An asparagine sits partway along a helix of the target, a polar side chain next to a leucine, a tyrosine and a phenylalanine. The target is a protein annotated as Cytadhesion from Operophtera brumata, possibly just one domain of it, and the binder is a nanobody. All structures and binding effects described here are computed, not measured.

Target sequence: MTSKIELVPKEIVALIPQFKGDKRLYHQDLYQRKCDYVIERYGNPGREEQNLYVFNVLTSKLTENAAALLSEREDVVTWSALKELLIQHFGDPRRSALTLS

Starting nanobody: QVQLVESGGGLVQPGGSLRLSCAASGITLSYGLMGWYRQAPGKQRELVARSVVEDDAVYADSVKGRFTISRDNDKSTVYLQMNSLKPEDTAVYYCNINYFSREDGTMRFSWGQGTQVTVSS

Backbone model:
Amino acid sequence: MTSKIELVPKEIVALIPQFKGDKRLYHQDLYQRKCDYVIERYGNPGREEQNLYVFNVLTSKLTENAAALLSEREDVVTWSALKELLIQHFGDPRRSALTLS
Amino acid sequence: QVQLVESGGGLVQPGGSLRLSCAASGITLSYGLMGWYRQAPGKQRELVARSVVEDDAVYADSVKGRFTISRDNDKSTVYLQMNSLKPEDTAVYYCNINYFSREDGTMRFSWGQGTQVTVSS
Repeated sequence: MTSKIELVPKEIVALIPQFKGDKRLYHQDLYQRKCDYVIERYGNPGREEQNLYVFNVLTSKLTENAAALLSEREDVVTWSALKELLIQHFGDPRRSALTLS
Repeated sequence: QVQLVESGGGLVQPGGSLRLSCAASGITLSYGLMGWYRQAPGKQRELVARSVVEDDAVYADSVKGRFTISRDNDKSTVYLQMNSLKPEDTAVYYCNINYFSREDGTMRFSWGQGTQVTVSS
């Protein structure tokens, strides 16, 4: 039986790290990279309910200062808006260090 | 519109257990973000547990391994199983649900009125 919502498998959700809103750009960059992946794989621009569900999956990993920040912005309901909000308040993460074999 | 009713709080001895329930009316829980928060006197409200799907929850470090959030979508109810309770867990516990309202296209937040948990010998 086909649901209209495609669930993100729990092992994929577990790969998204928690982000508490410290100013260390490494932690923010990691969170954003995993969220980009999940949105690319499980988001669907034409399916609002699917996109809200995936957004809730991403925001479920926010804690402490990051959770508090989002709680003040009820207008932020997409990943792109959340990413901009995080950059605005916690800094623009640098590119990850290049992976050297 | 959406009403949340917590229950299950009370007085318990250290090491004891309680199970909090949060009954939601007016929404379907399947894709909502649900959480438990607590606030002790003189302290800020803090996140205790939050989940969007069963078995994939985020917990405060102070409760990991002792508390478990769960949900029963058929009953529109969220639970918090609290084991190995400590005096430090004494607080008013609130449930919270974030959901998307298709009628007006906004994210909505709903909070319960809270249930007291007191851990004392």

Residues are numbered sequentially along each chain, without an antibody numbering scheme, so the asparagine is target Asn56. Replacements are always in the binder, and each variant is compared with its parent, the best design up to that point.

F100L/F109R replaces two CDR3 phenylalanines in the starting design, which has no reliable pose from which to read their contacts. The variant is predicted to bind more tightly and becomes the parent. A defined complex emerges, with Leu100 against target Glu48 and Glu49. Arg109 lies on target Leu70 and hydrogen-bonds to the backbone of Arg73, Glu74 and Val76. Arginine can donate hydrogen bonds to exposed loop carbonyls as phenylalanine cannot, though either replacement may contribute.

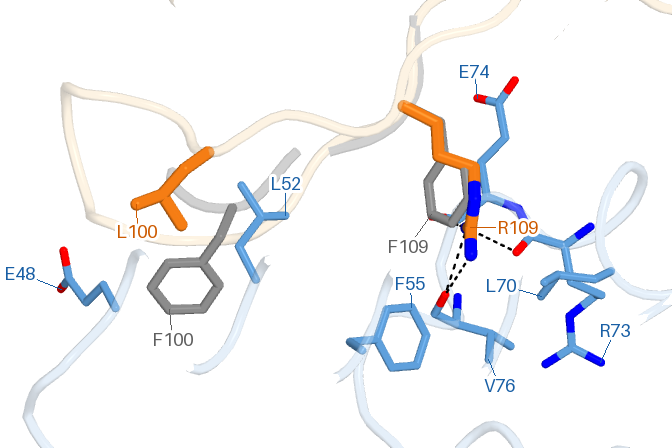
F100L/F109R near target Glu48, Leu70 and Arg73, with the old binder laid onto the new pose, old side chains in gray, new ones in orange and target residues in blue. Throughout, dashed lines are the polar contacts of just the one model drawn; some don't hold up in repeat predictions, and the text doesn't count them.

N98G/G105D/R109N stays within CDR3. In the parent, Asn98 hydrogen-bonds to target Asn56, Gly105 grazes target Glu48, and Arg109 holds the target loop around Arg73. Affinity is expected to fall, and no dependable pose remains. Glycine has no side chain to bond with, asparagine probably cannot match arginine's reach, and aspartate may repel the nearby glutamate.

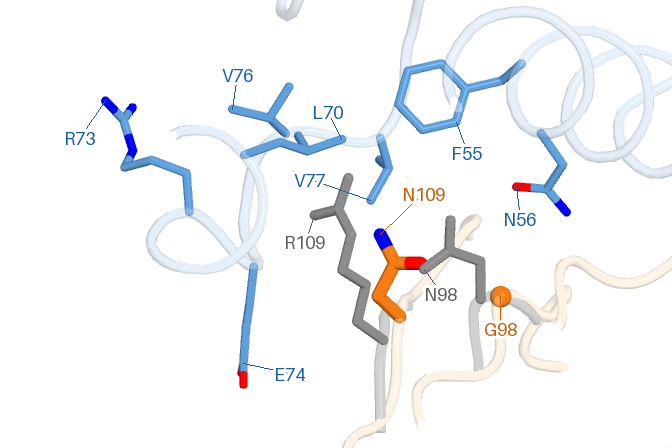
N98G and R109N with target Asn56, Leu70, Arg73 and Val76.

L100R/G105K/M107L alters Leu100, which rests on target Glu48 and Glu49, the neighboring Gly105, and Met107, which lies against target Leu52, Phe55 and Val77. This variant is predicted to bind more weakly, and its placement is uncertain. Adding positive charges near glutamates is evidently no guarantee of a gain, and branched leucine may fit the hydrophobic patch less well than flexible methionine.

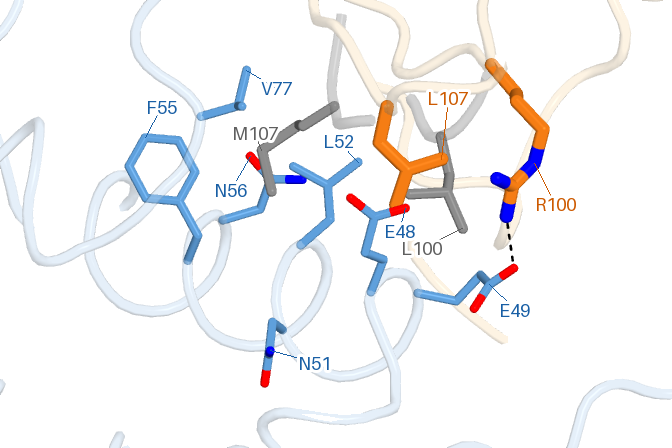
L100R and M107L with target Glu48, Glu49, Leu52, Phe55 and Val77.

In V52Y/R109E, the outgoing residues are CDR2 Val52, nestled against target Tyr53, Asn56 and Val57, and the loop-binding Arg109. A large reduction in affinity is expected, with no trustworthy pose. Tyrosine may be too bulky for the valine's space, while glutamate cannot donate hydrogen bonds to backbone carbonyls.

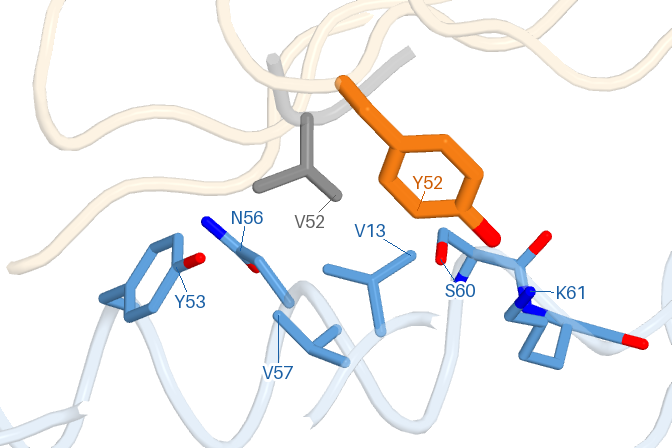
V52Y near target Tyr53, Asn56 and Val57, with the variant laid onto the earlier design's pose.

R50W/E54G changes CDR2. Arg50 lies on target Ser60 and hydrogen-bonds to the backbone of Thr59 and Leu62, whereas binder Glu54 has no lasting contact. The pair is expected to enhance affinity and is carried forward. Trp50 keeps the contacts with target Ser60 and Leu62, and Gly54 brushes target Lys10. Binder Val52 leaves target Tyr53, but the framework engages: Tyr37 packs against target Ala67 and bonds to its backbone, and Trp111 meets target Glu74. The broad indole may seat the framework better while still supplying a hydrogen-bond donor.

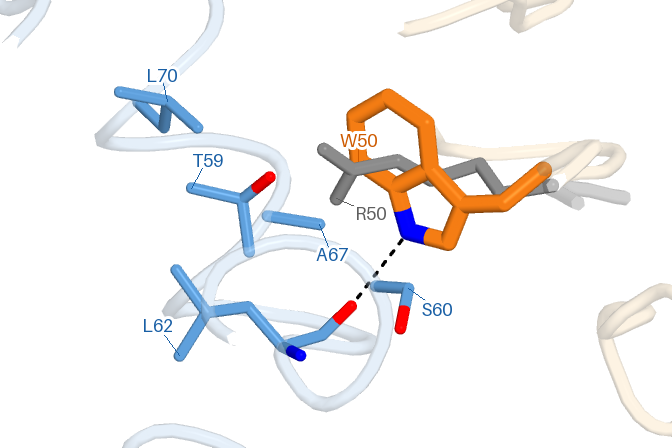
R50W with target Thr59, Ser60, Leu62 and Ala67.

N98I/M107V puts branched hydrophobic side chains in place of Asn98, the partner of target Asn56, and Met107, now on target Leu52 and Val77. Weaker binding is predicted. Ile98 only skims target Leu52, Phe55 and Asn56, and Val107 reaches Val77 alone. Binder Trp50 and Arg109 also lose their bonds to target Leu62 and Arg73, respectively. The likely costs are a missing polar partner for Asn56 and a side chain too short to span the patch.

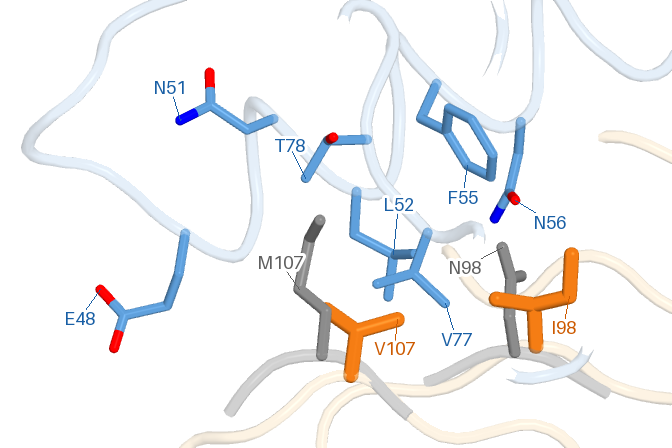
N98I and M107V with target Leu52, Phe55, Asn56 and Val77.

Y31N/W50L/Y99M replaces an aromatic residue in each CDR. Tyr31 covers target Ile5 and Glu49 while its backbone bonds to Asn56, Trp50 engages target Ser60 and Leu62, and Tyr99 lightly touches target Leu52. The variant is predicted to bind much more weakly and cannot be placed with confidence. Asparagine probably offers too little nonpolar surface at 31, and leucine at 50 lacks the indole's donor.

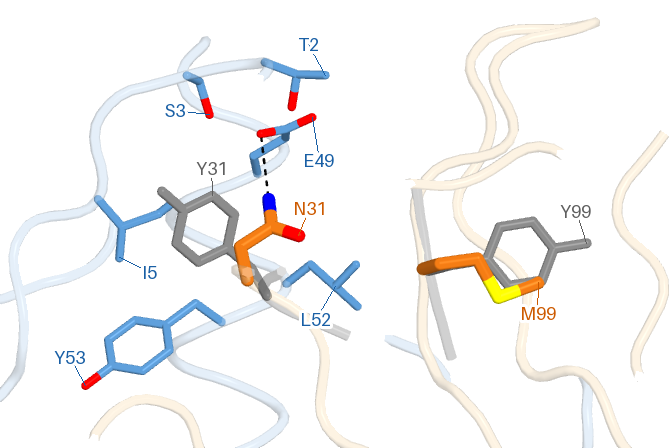
Y31N and Y99M with target Ile5, Glu49, Leu52 and Tyr53.

W50F/G105R exchanges the tryptophan beside target Ser60 and Leu62, along with the glycine at the edge of target Glu48. Expected affinity drops sharply. Arg105 forms a salt bridge with target Glu48, and Met107 regains target Phe55. Phe50 still lies on target Ser60, but its bond to Leu62 is gone. In the framework, Tyr37 loses its bond to target Ala67 and its packing on Ser71, and Leu47 leaves Ala67. An exposed salt bridge seems poor compensation for those losses.

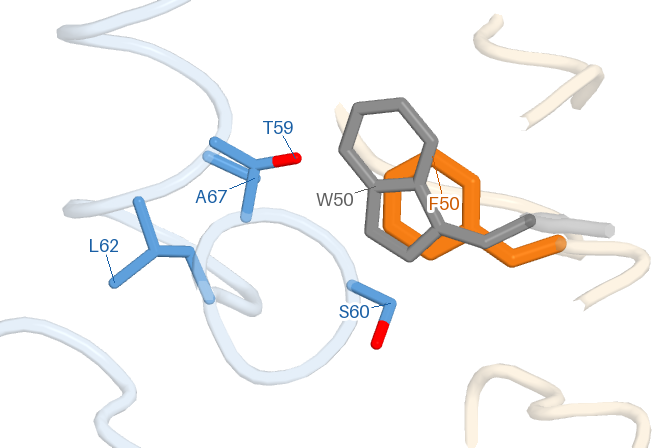
W50F with target Thr59, Ser60, Leu62 and Ala67.

S30R/Y99H involves two peripheral residues: Ser30 has no persistent contact, and Tyr99 just reaches target Leu52. Tighter binding is predicted, so this becomes the parent. Arg30 finds no steady partner here, and His99 touches the target as lightly as the tyrosine did. Elsewhere, binder Leu33 gains target Thr59, Leu100 gains target Leu52, and binder Val52 shifts from target Val57 to Tyr53. The new side chains' own contacts do not explain the gain, which may be indirect.

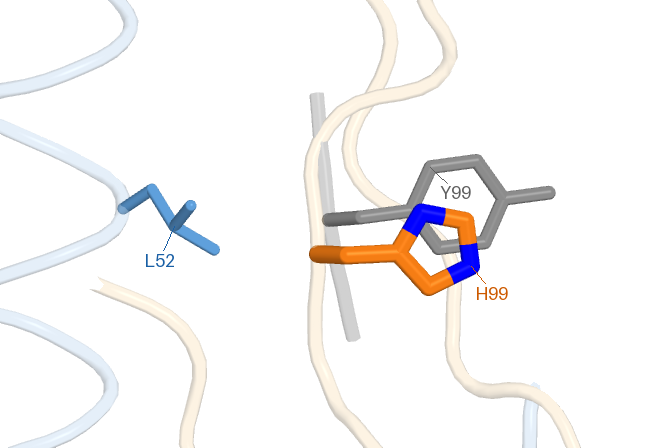
Y99H beside target Leu52.

G32D/W50R replaces Gly32, in faint contact with target Asn56, and returns position 50, by target Ser60 and Leu62, to arginine. The combination is expected to reduce affinity. Asp32 remains marginal, while Arg50 bonds to the backbone of target Thr59, Ser60 and Leu62. Binder Tyr31 picks up target Leu7, and binder Asp55 pairs with target Lys61. However, Tyr37 loses its bond to target Ala67, Val52 leaves target Tyr53, and Trp111 no longer packs on target Glu74. Richer local bonding may come at the price of fit elsewhere.

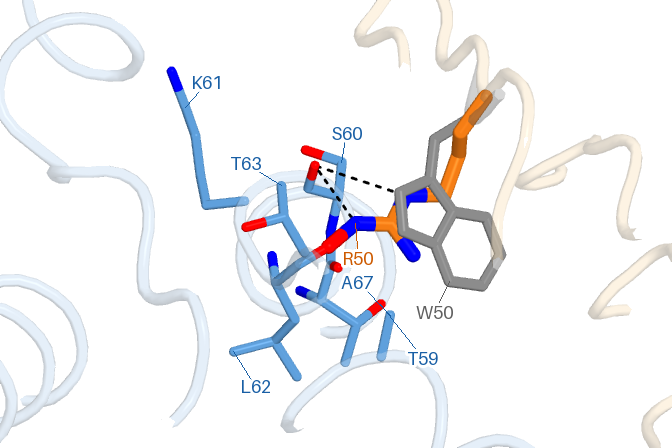
W50R with target Thr59, Ser60, Lys61, Leu62 and Ala67.

G32D/W50R/M107I repeats that pair and also replaces the methionine spanning target Leu52, Phe55 and Val77. It is predicted to bind more weakly than the parent. Ile107 trades target Phe55 for Asn51, and Arg50 bonds to the same stretch of backbone. Binder Tyr31 and Arg109 add target Leu7 and Val77, respectively, but Leu33 leaves target Thr59 and Tyr37 comes off target Ala67. The framework again appears less well seated.

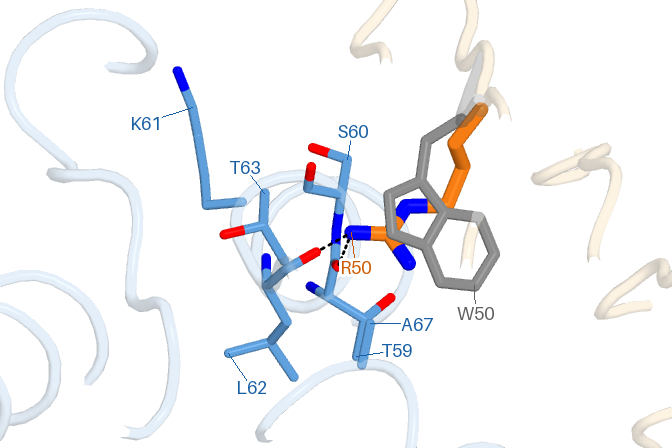
W50R beside target Thr59, Ser60, Leu62 and Ala67.

Y31L/W50R/M107I combines the same replacements of Trp50 and Met107 with one of Tyr31, which in this parent lies on target Ile5 and Tyr53. Lower affinity is expected. Leu31 packs against target Ile5 and Glu49 and preserves the backbone bond to Asn56. Binder Leu33 and Tyr37 again lose target Thr59 and Ala67, which points toward the shared replacements more than the leucine.

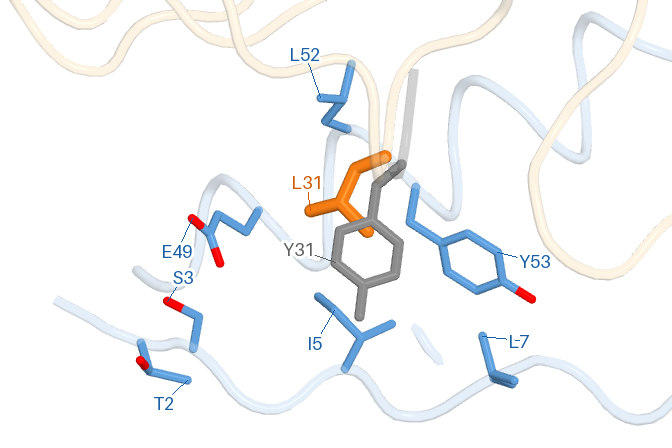
Y31L with target Ile5, Glu49 and Tyr53.

W50R/M107I leaves CDR1 intact, changing only the tryptophan at target Ser60 and Leu62 and the methionine on the hydrophobic patch. The prediction is for weaker binding. Arg50 bonds to the backbone of target Thr59 and Leu62, Ile107 misses target Phe55, and the Leu33 and Tyr37 losses recur. This pair is therefore enough to cause a predicted decline. Tyr37 loses its bond whenever arginine returns to 50, making that replacement the stronger suspect.

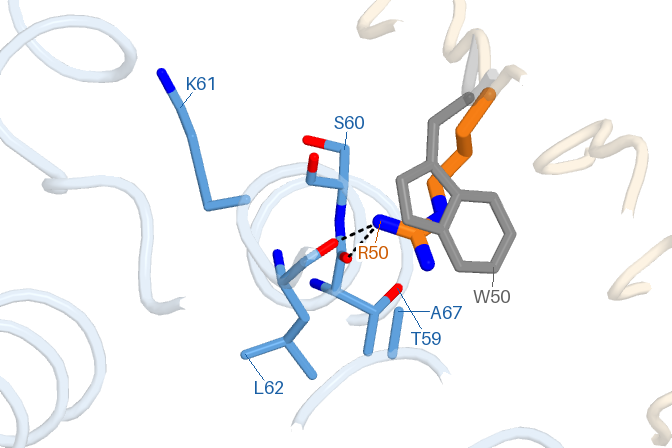
W50R near target Thr59, Ser60, Leu62 and Ala67.

L33T/W50Y/M107F changes Leu33, which lies along target Asn56, Thr59 and Ser60, together with Trp50 beside it and Met107 over target Leu52, Phe55 and Val77. These replacements are expected to reduce affinity greatly, and the pose becomes unreliable. Threonine is shorter than leucine, tyrosine places its donor differently from tryptophan, and phenylalanine is more rigid than methionine. Any of these could disturb the fit.

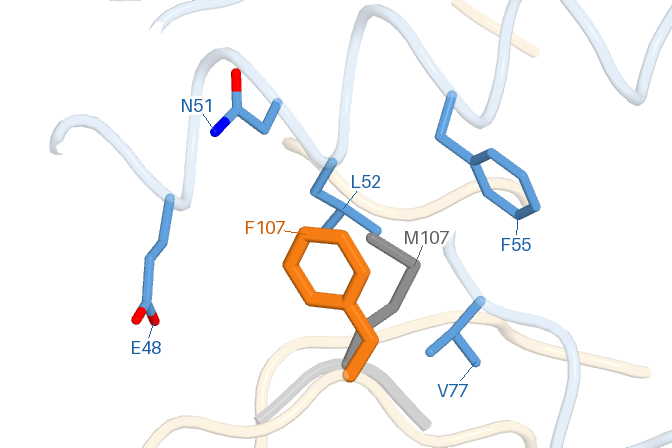
M107F with target Leu52, Phe55 and Val77.

Y31L/G32D/M34T is confined to CDR1. Tyr31 rests on target Ile5 and Tyr53, Gly32 grazes target Asn56, and Met34 has no stable contact. The variant is predicted to bind more tightly and takes over as parent. Leu31 reaches target Ile5, Glu49 and Tyr53 and keeps the backbone bond to Asn56. Asp32 brushes target Leu52 and Asn56, Thr34 finds no partner, and Trp50 adds packing on target Thr59. Y31L and G32D both appeared earlier alongside W50R, so a replacement in an unsuccessful variant can still belong in a better one. Leucine may suit this nonpolar patch, but its contribution is not isolated.

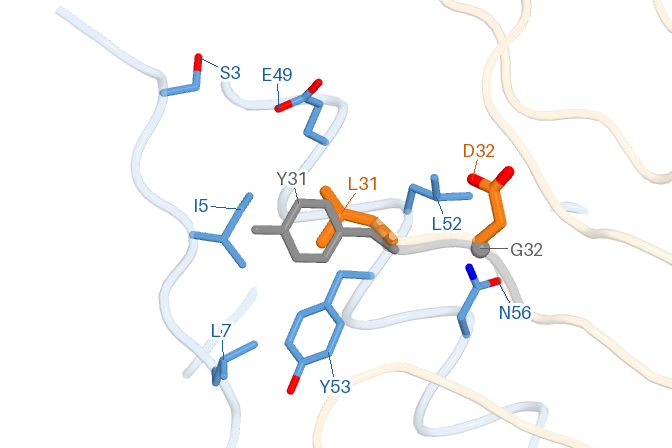
Y31L and G32D with target Ile5, Glu49, Leu52, Tyr53 and Asn56.

L33T/W50S shrinks two side chains that both cover target Thr59 and Ser60, with Leu33 also touching Asn56 and Trp50 bonding to Leu62. Far weaker binding is predicted. Thr33 has no steady contact, and Ser50 scarcely reaches target Ser60. Binder Tyr37 loses its bond to target Ala67, Val53 leaves target Tyr53, and Asp61 loses a salt bridge with target Lys20. Removing this much bulk probably hollows out the middle of the interface.

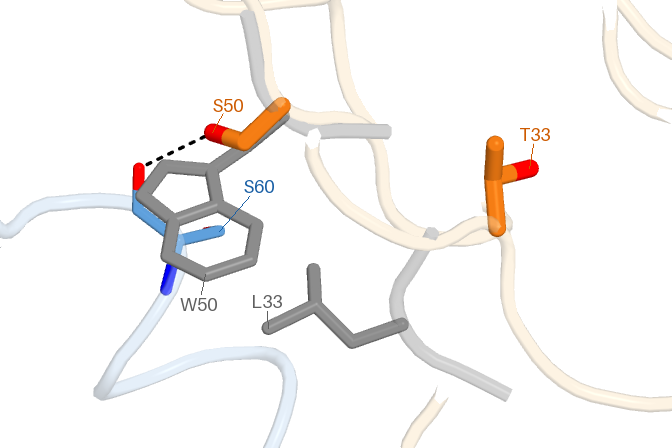
L33T/W50S near target Ser60, with the old binder laid onto the new pose.

The best design overall carries F100L/F109R, R50W/E54G, S30R/Y99H and Y31L/G32D/M34T. It has a confidently modelled interface and is predicted to bind far more tightly than the starting nanobody.

Final nanobody: QVQLVESGGGLVQPGGSLRLSCAASGITLRLDLTGWYRQAPGKQRELVAWSVVGDDAVYADSVKGRFTISRDNDKSTVYLQMNSLKPEDTAVYYCNINHLSREDGTMRRSWGQGTQVTVSS

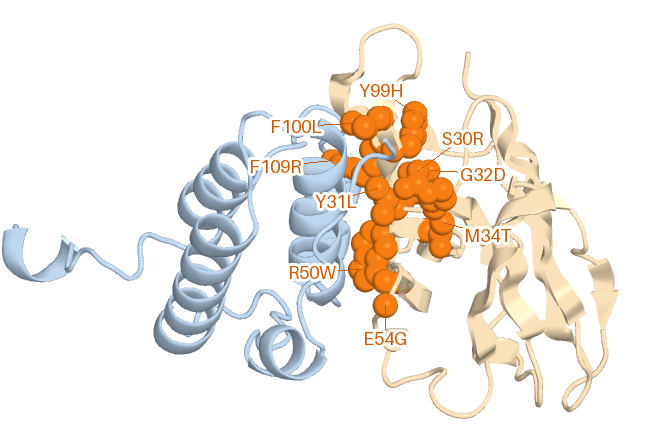
The whole final complex, with the target in pale blue, the binder in pale orange and side chains that differ from the start as orange spheres.

Against this target, the predictions favor nonpolar coverage of the helix around Asn56, combined with well-placed hydrogen-bond donors. Binder Leu31, Leu33, Val52 and Leu100 supply aliphatic packing from target Glu48 to Ser60, flexible Met107 spans target Leu52 and Val77, and Asn98 gives target Asn56 a polar partner. Position 50 does best with tryptophan, which offers both bulk over target Thr59 and Ser60 and a donor for the Leu62 backbone. Position 109 favors a long donor, arginine, for the backbone of target Arg73 and Val76.

The framework shares the load, with Tyr37 and Leu47 on target Ala67 and Trp111 at target Ser71 and Glu74. At the rim of the final model, binder Arg30, Asp56 and Asp61 form salt bridges with target Glu49, Lys10 and Lys20, respectively, although Asp61 also lies near the like-charged target Glu64.

Since replacements always came in groups, the warnings are inferences. The predictions disfavor shrinking binder positions 33 and 50, enlarging 52, adding charge at 105, and replacing Asn98, Met107 or Arg109. Above all, they argue against gaining a local hydrogen bond or salt bridge at the expense of the framework's fit against the target.